# A minibinder against a Novosphingobium WGR domain-containing protein

The binder covers a surface of the WGR domain-containing protein from Novosphingobium that is built from β-strands, adjoining loops and one face of a helix. Arginines are plentiful there, interspersed with tryptophans and a few aliphatic side chains.

Target sequence: MNIETTLNQLLAPEGGCLALEARDPARGLARRWQVEVGQDLFGWTTLTWNWGRIGTAGQGKQLSFAARSEARKAVRALLQRRMRAPRRIGVAYVPVAS

Starting design, a helical minibinder of 80 residues: MSEAAKKEMKELLSSLFDEEDIEGLIKQVKDGNLTEKEKKQLKKFLKKQYSKQEIKLIYDKLEGSQFENFRKILKEVLEE

Predicted structure:
């Protein structure tokens, strides 16, 4: 997956979402990681990302940016971190339909 | 604590937990001297976010490590 292509898709005018999962039923591993870019009611670009065990609310953070360039910078940093993060217990995160 | 020691701790924990959870866990795992409230919160988080199979694997991986107090908390999670 190319970071710049994914970044452009997430920052499309209609918004975007990327969802990843890591699953290993033998070890009870069922994890998700997702990011969503959109707009709030005031027209600010929102960055929402969530992670945790599939089937739970998990953990999440949200940031809002008045300048779209700052949102793009933040999303790029998240994608770079995700793409460089080690596997968890040897299981890779893979894209899924959200 | 040195930056090298922090990195080693993060690398160990990242092989066991979600990367995004690591910063919150470092404070709690490092010392293990938690209030009863903090301990209850940590156990609730672990039970909700990790399966018992995952907790068992983590518990076993930390045997003989500097994380003995944290291992006791993991054992309580496994027994509850």
């Amino acid at each position: 997956m190319n970071i710049e292509t994914t970044l452009n898709q997430l920052l499309a005018p209609e918004g975007g979402c990327l969802a990843l999962e890591a699953r290993d039923p033998a070890r009870g591993l069922a994890r998700r990681w997702q990011v969503e870019v959109g707009q709030d009611l005031f027209g600010w670009t929102t960055l929402t990302w969530n992670w945790g065990r599939i089937g739970t609310a998990g953990q999440g953070k949200q940031l809002s940016f008045a300048a779209r360039s700052e949102a793009r910078k933040a999303v790029r940093a998240l994608l770079q971190r995700r793409m460089r993060a080690p596997r968890r217990i040897g299981v890779a995160y893979v894209p899924v339909a959200s | 604590m040195s930056e090298a020691a922090k990195k080693e701790m993060k690398e160990l924990l990242s092989s066991l937990f979600d990367e995004e959870d690591i910063e919150g866990l470092i404070k709690q795992v490092k010392d293990g001297n938690l209030t009863e409230k903090e301990k209850k919160q940590l156990k609730k988080f672990l039970k909700k976010q990790y399966s018992k199979q995952e907790i068992k694997l983590i518990y076993d991986k930390l045997e003989g490590s500097q994380f003995e107090n944290f291992r006791k908390i993991l054992k309580e999670v496994l027994e509850e």

All structures and outcomes described here come from a structure prediction model, and binding has not been measured. Each trial mutates the template, the highest-ranked binder up to that point, and is compared with it. Mutations are carried forward only when a variant becomes the new template.

## Binder helices 2 to 4 and their surroundings

In trial 1, Glu54→Gln has a negative predicted effect. Binder Glu54, in helix 4, lies against target Leu29 and forms a salt bridge with target Arg88. The variant cannot be placed confidently, possibly because glutamine keeps the shape but lacks the charge.

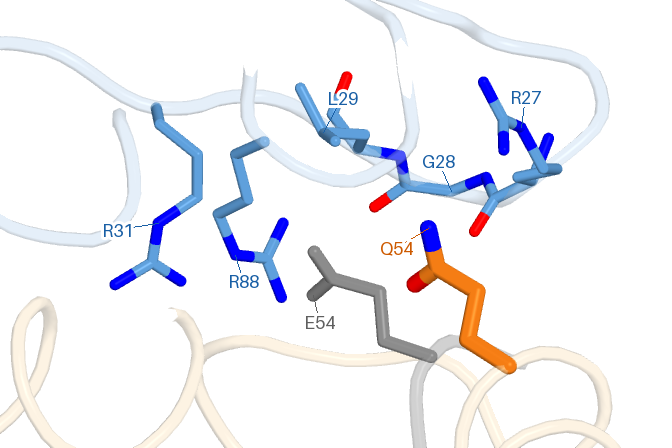
Glu54→Gln on the template's pose near target Leu29 and Arg88, with the old side chain gray, the new one orange and target residues blue. Each close-up shows one of several predicted models, with close polar atoms joined by dashes; only those that persist from model to model count as bonds in the text.

Trial 2, Glu20→Thr + Gln49→Ala + Gln53→Ile + Leu57→Gln, is predicted to bind more weakly. In the template, binder Glu20 engages target Trp33, Trp51 and Arg82, binder Gln49 hydrogen-bonds to target Arg31, Arg53 and Thr56, and the other two residues rest on target Arg27. No reliable pose emerges, and the loss cannot be assigned to one mutation.

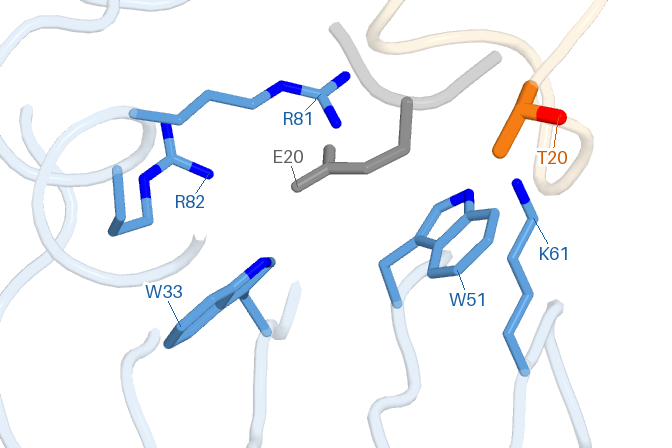
Glu20→Thr on the template's pose, with target Trp33, Trp51 and Arg82.

Ser15→Asp + Glu20→Asp, in trial 3, is predicted to be advantageous and becomes the template. Binder Asp20 keeps the glutamate's partners and adds a salt bridge to target Arg81, while binder Asp15 only grazes target Arg27, Arg88 and Ile89. Nearby, binder Asp18 gains a salt bridge to target Arg82. A shorter acid may fit better at position 20, although the two mutations are not separated.

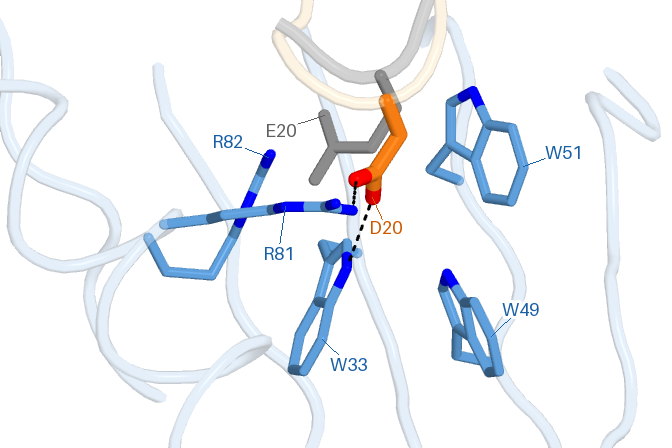
Glu20→Asp among target Trp33, Trp51, Arg81 and Arg82.

For Glu19→Arg in trial 4, the predicted effect is strongly negative. Binder Glu19, in helix 2, lies along target Arg81 and pairs with target Arg84 and Arg88. An arginine would probably be repelled by this cluster, and the variant's placement is uncertain.

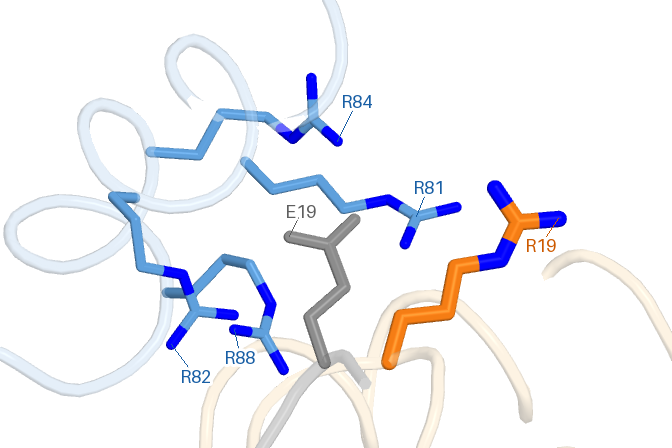
Glu19→Arg on the template's pose, with target Arg81, Arg84 and Arg88.

Trial 5, Lys27→Glu, is predicted to bind more tightly and is carried forward. Neither residue at this helix 2 position touches the target steadily. Elsewhere, binder Glu54 gains contact with target Arg27, and binder Asp18 loses target Arg31 and Tyr93. These shifts do not clearly explain the gain, though long-range attraction to the basic surface may contribute.

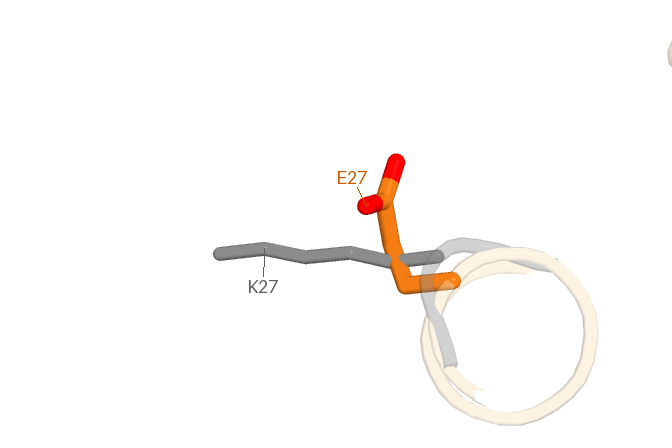
Lys27→Glu, with no target residue close enough to be drawn.

## The junction of binder helices 1 and 2

In trial 6, Ser14→Gly + Asp18→Pro + Thr35→Ser + Lys56→Arg has a positive predicted effect, and all four mutations enter the template. Binder loop position 18 trades a salt bridge with target Arg82 for packing against target Arg82, Ala85, Ile89 and Tyr93. Binder Asp20 gains hydrogen bonds to target Trp49 and Trp51, although binder Glu19 loses its bridge to target Arg84.

Binder position 14 keeps its backbone hydrogen bond to target Arg88, and positions 35 and 56 make no lasting contact. Proline plausibly suits the partly nonpolar patch and stiffens the loop, but its contribution is not isolated.

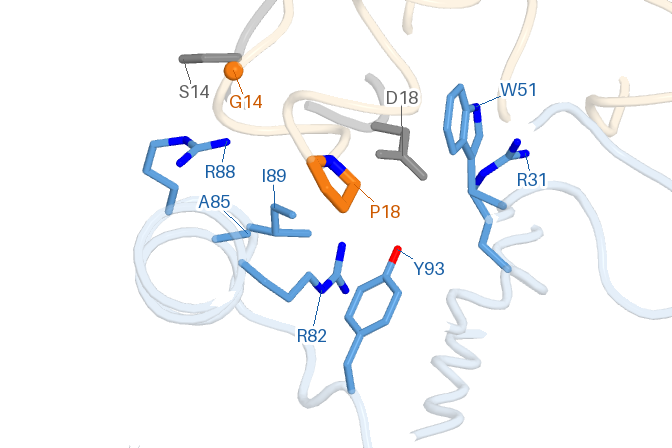
Asp18→Pro and Ser14→Gly, with target Arg82, Ala85, Arg88, Ile89 and Tyr93.

Phe17→Arg + Asp21→Gly + Gly24→Ser + Gln28→Glu, in trial 7, is predicted to be severely damaging. Binder Phe17 had covered target Leu29 and Arg31, binder Asp21 had paired with that arginine, and the backbone of binder Gly24 had bonded to target Gln59. Removing an acid and adding a base beside target Arg31 could explain why no dependable pose is found.

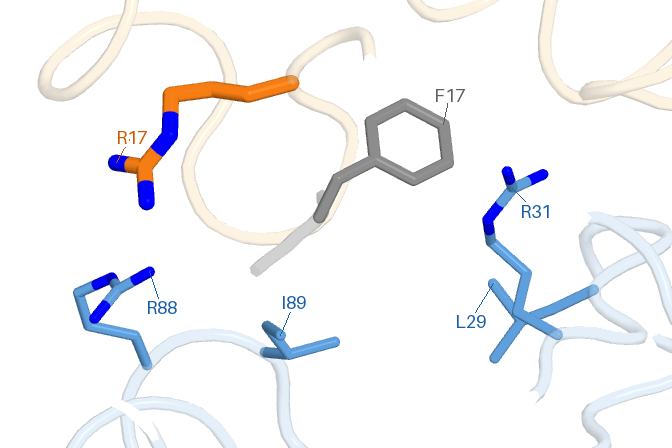
Phe17→Arg on the template's pose, near target Leu29 and Arg31.

Trial 8, Asp15→Ser + Glu80→Gln, is predicted to bind much more weakly. Binder position 15, in helix 1, keeps its faint contacts, and the C-terminal position 80 has no steady partner. Binder Pro18, Asp20 and Asp21 lose contacts with target Ala85, Trp49 and Trp51, respectively, while binder Glu54 gains a bridge to target Arg31. The effect appears to be indirect.

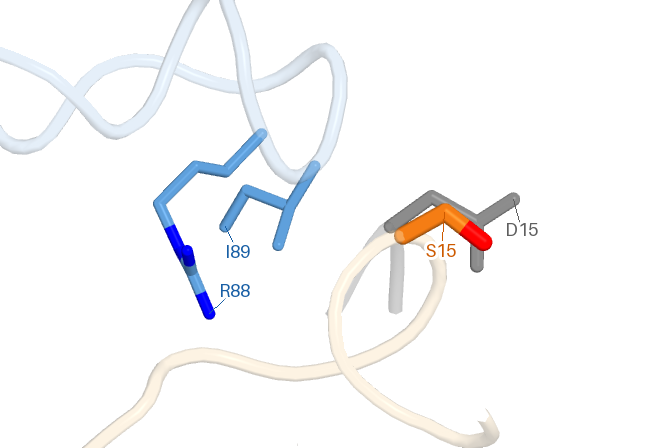
Asp15→Ser beside target Arg88 and Ile89.

With Asp15→Ser + Ile55→Val + Glu80→Gln in trial 9, the predicted effect is strongly negative. Binder Ile55, in helix 4, has no stable target contact, and the variant's pose is unresolved. The sparse contacts of these three positions do not account for the result.

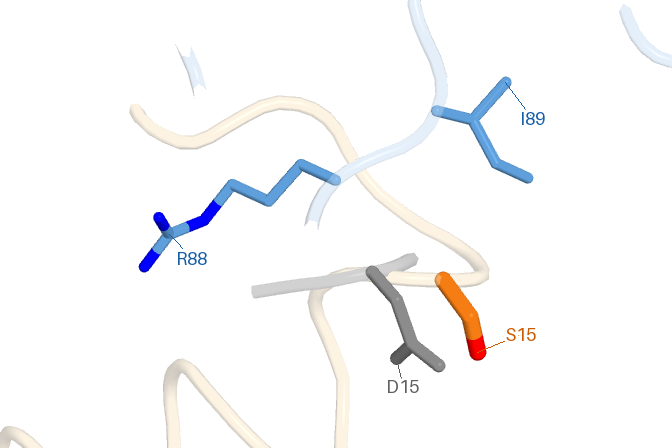
Asp15→Ser, shown with target Arg88 and Ile89.

## The target's tryptophan patch and its flanks

Asp20→Gly + Glu23→Gln + Ser51→Ala, in trial 10, is predicted to be damaging. Binder Gly20 gives up the aspartate's bonds to target Trp33, Trp49, Trp51 and Arg81, and binder Gln23 loses a salt bridge to target Lys61. Binder position 51 exchanges a hydrogen bond to the backbone of target Gly28 for packing against target Arg53. The binder shifts, and new helix 1 contacts with target Arg82, Pro86 and Arg87 apparently fail to compensate.

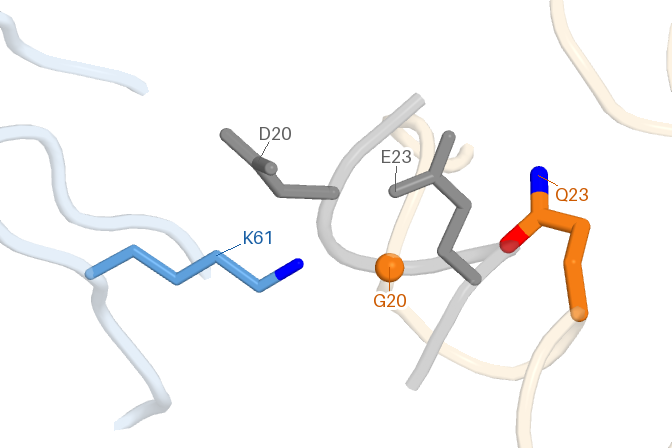
Asp20→Gly and Glu23→Gln with target Lys61, the old binder laid onto the new pose.

In trial 11, Asp15→Ser + Leu16→Val + Glu19→Asp + Glu54→Lys has a large negative predicted effect. In the template, binder Glu19 pairs with target Arg81 and binder Glu54 with target Arg53, while positions 15 and 16 only skim the surface. The model cannot settle on a complex. Charge reversal at position 54 is one plausible cause among the four mutations.

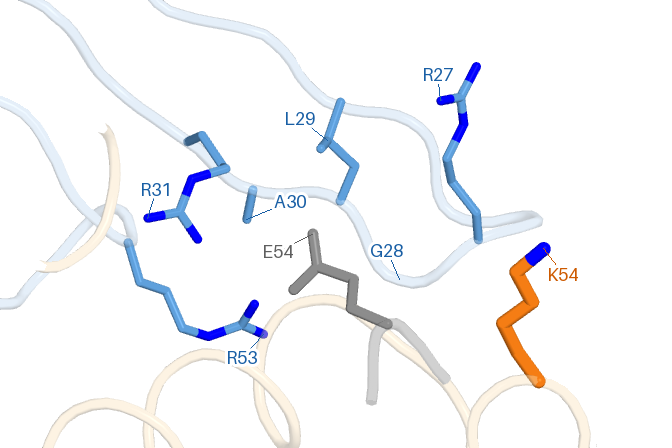
Glu54→Lys on the template's pose, near target Leu29, Arg31 and Arg53.

Trial 12 tests Asp15→Ser alone, and the variant is predicted to bind far more weakly. Binder Asp15 merely brushes target Arg27, Arg88 and Ile89, yet the pose becomes uncertain without it. In this template the mutation is sufficient for a large loss, which clouds the interpretation of trials 8, 9 and 11.

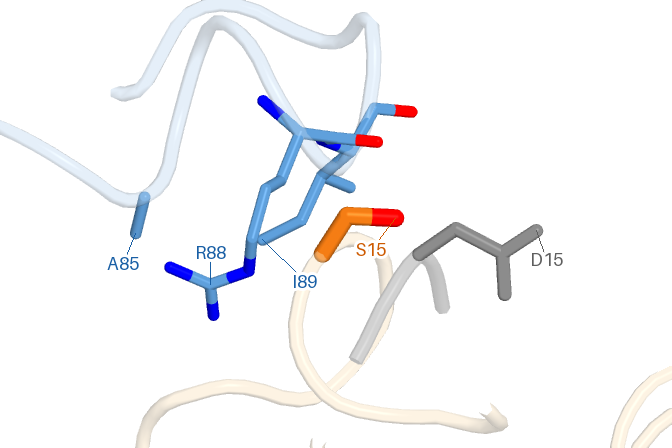
Asp15→Ser on the template's pose, with target Ala85, Arg88 and Ile89.

Gly14→Met + Asp21→Val + Glu27→Tyr, in trial 13, is predicted to be highly damaging. Binder Asp21 had bridged to target Arg31 and rested on target Trp51, binder Gly14 had bonded to target Arg88, and binder Glu27 had just reached target Lys61. Losing two acids or adding bulk could each underlie the lack of a credible pose.

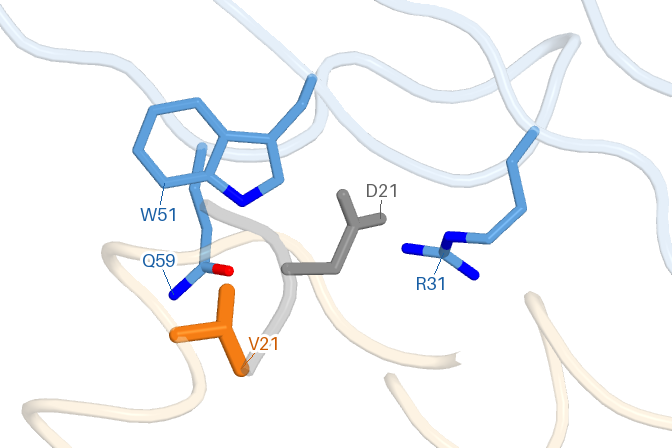
Asp21→Val on the template's pose, with target Arg31, Trp51 and Gln59.

## The rim near target Ile89 and the neighbouring strands

For Asp15→Ser + Ile55→Val in trial 14, the predicted effect is strongly negative. Neither position has firm target contacts in the template, and the variant is not placed reliably. Because Asp15→Ser alone also gives a large loss, little can be inferred about the valine.

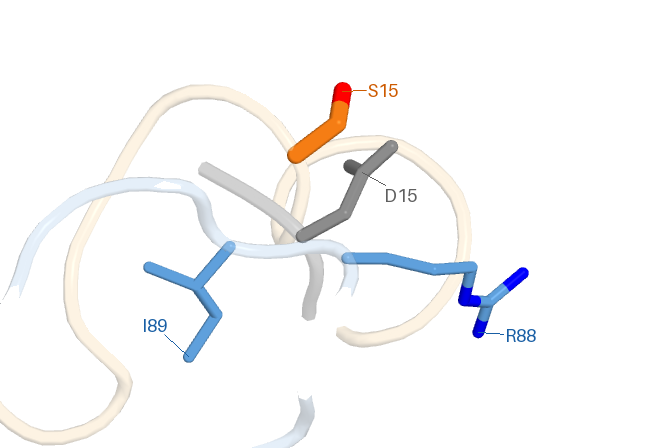
Asp15→Ser next to target Arg88 and Ile89.

Trial 15, Leu16→Asn, is predicted to bind much more weakly. Both residues, at the end of helix 1, make only glancing contact with target Arg27, Leu29 and Ile89. However, binder Pro18 loses its packing against target Arg82 and Ala85, and binder Asp20 loses its bond to target Trp49. Leucine may support the adjoining loop in a way that polar asparagine cannot.

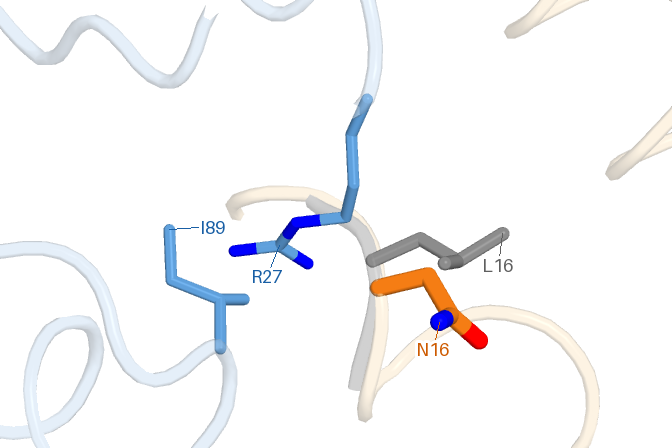
Leu16→Asn with target Arg27 and Ile89.

In trial 16, Asp20→Asn + Gln28→Phe + Lys48→Tyr is predicted to be very damaging. Asparagine cannot reproduce the salt bridge from binder Asp20 to target Arg81 and has fewer oxygens to accept tryptophan hydrogen bonds. The aromatic rings replace binder Gln28, near target Gln59, and binder Lys48, against target Thr56. Without a trustworthy pose, the cause remains open.

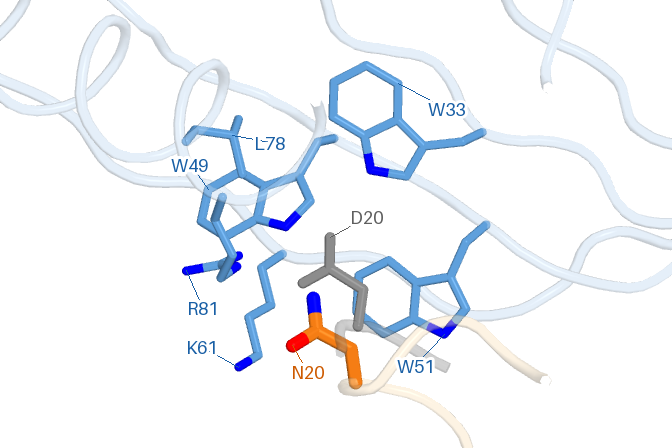
Asp20→Asn on the template's pose, among target Trp33, Trp49, Trp51 and Arg81.

Asp20→Arg + Gln49→Ile + Glu54→Asp, in trial 17, has a strongly negative predicted effect. The mutations put a long cation where binder Asp20 met target Arg81, remove the hydrogen-bonding amide of binder Gln49, and shorten the acid paired with target Arg53. Any of these could contribute, and the bound arrangement is poorly defined.

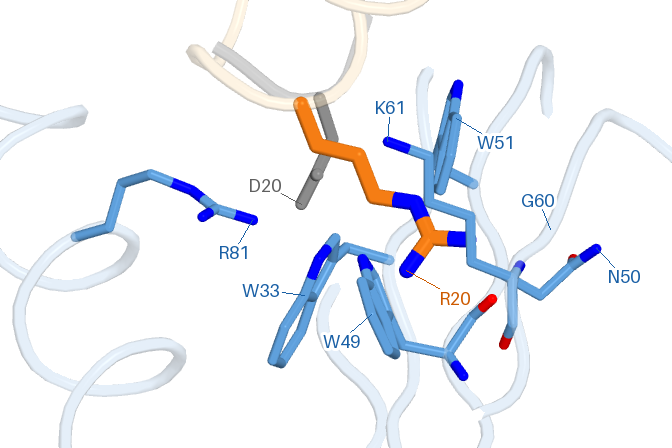
Asp20→Arg on the template's pose, with target Trp33, Trp49, Trp51 and Arg81.

## The periphery of the interface

Glu80→Gln, in trial 18, is predicted to be tolerated, ranking about level with the template, which stays unchanged. Neither side chain at the binder's C-terminus engages the target steadily, so this mutation probably contributes little to trials 8 and 9.

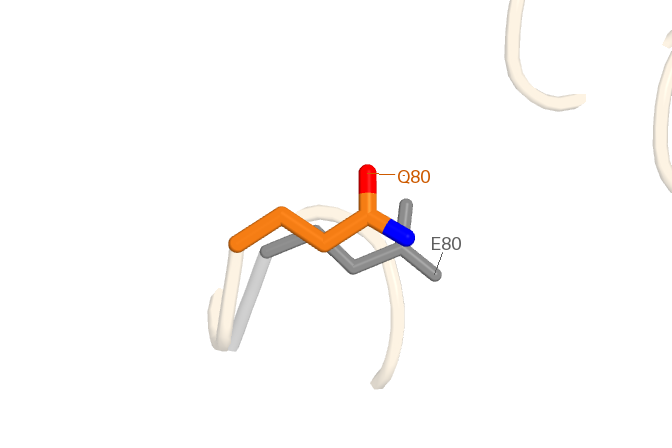
Glu80→Gln, with no target residue near enough to show.

Trial 19, Asp15→Ser + Lys30→Gly + Glu68→Lys, is predicted to bind more tightly and becomes the template. Binder Ser15 retains the light contacts with target Arg27, Arg88 and Ile89. Binder positions 30, in a loop, and 68, in helix 5, have no steady partner before or after. The contacts do not explain the gain, but the cost of serine at position 15 evidently depends on the rest of the sequence.

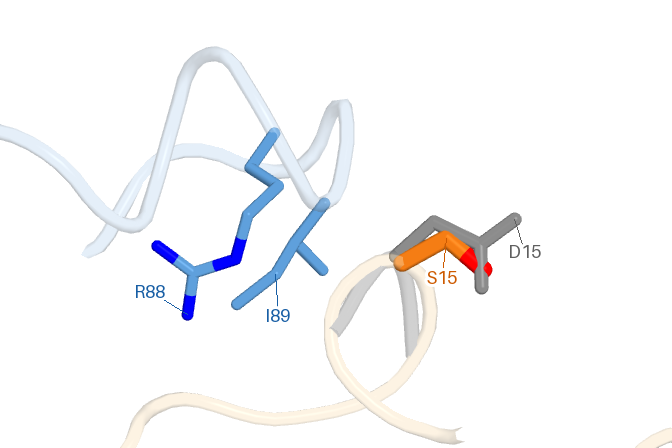
Asp15→Ser alongside target Arg88 and Ile89.

## The whole interface

The trial 19 design is the best overall, with a confidently modelled interface, and is predicted to bind far more tightly than the start. It carries Ser14→Gly + Asp18→Pro + Glu20→Asp + Lys27→Glu + Lys30→Gly + Thr35→Ser + Lys56→Arg + Glu68→Lys.

Final sequence: MSEAAKKEMKELLGSLFPEDDIEGLIEQVGDGNLSEKEKKQLKKFLKKQYSKQEIRLIYDKLEGSQFKNFRKILKEVLEE

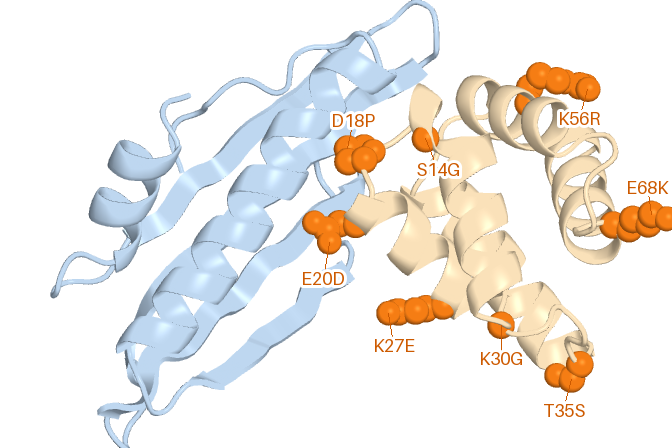
The final complex, with the target pale blue, the binder pale orange and side chains that differ from the start as orange spheres.

The predictions favor an acidic helix 2. At its core, binder Asp20 hydrogen-bonds to target Trp33, Trp49 and Trp51 and pairs with target Arg81. Binder Glu19, Asp21 and Glu23 meet target Arg81, Arg31 and Lys61, respectively. In the preceding loop, the favored designs have nonpolar rings: binder Phe17 against target Arg31, and binder Pro18 against target Ala85, Ile89 and Tyr93, with leucine preferred to asparagine at binder position 16.

Farther along, the predictions favor keeping the amide of binder Gln49 for target Arg53 and Thr56, the hydrogen bonds from binder Ser51 and Gln53 to the backbone of target Gly28, and the charge of binder Glu54 beside target Arg53. Several of these preferences rest on combined mutations. The changes to avoid are neutralizing or reversing the salt-bridging acids and placing cations against the target's arginines. Positions with little direct contact can still alter predicted binding and are best judged in the context of the whole sequence.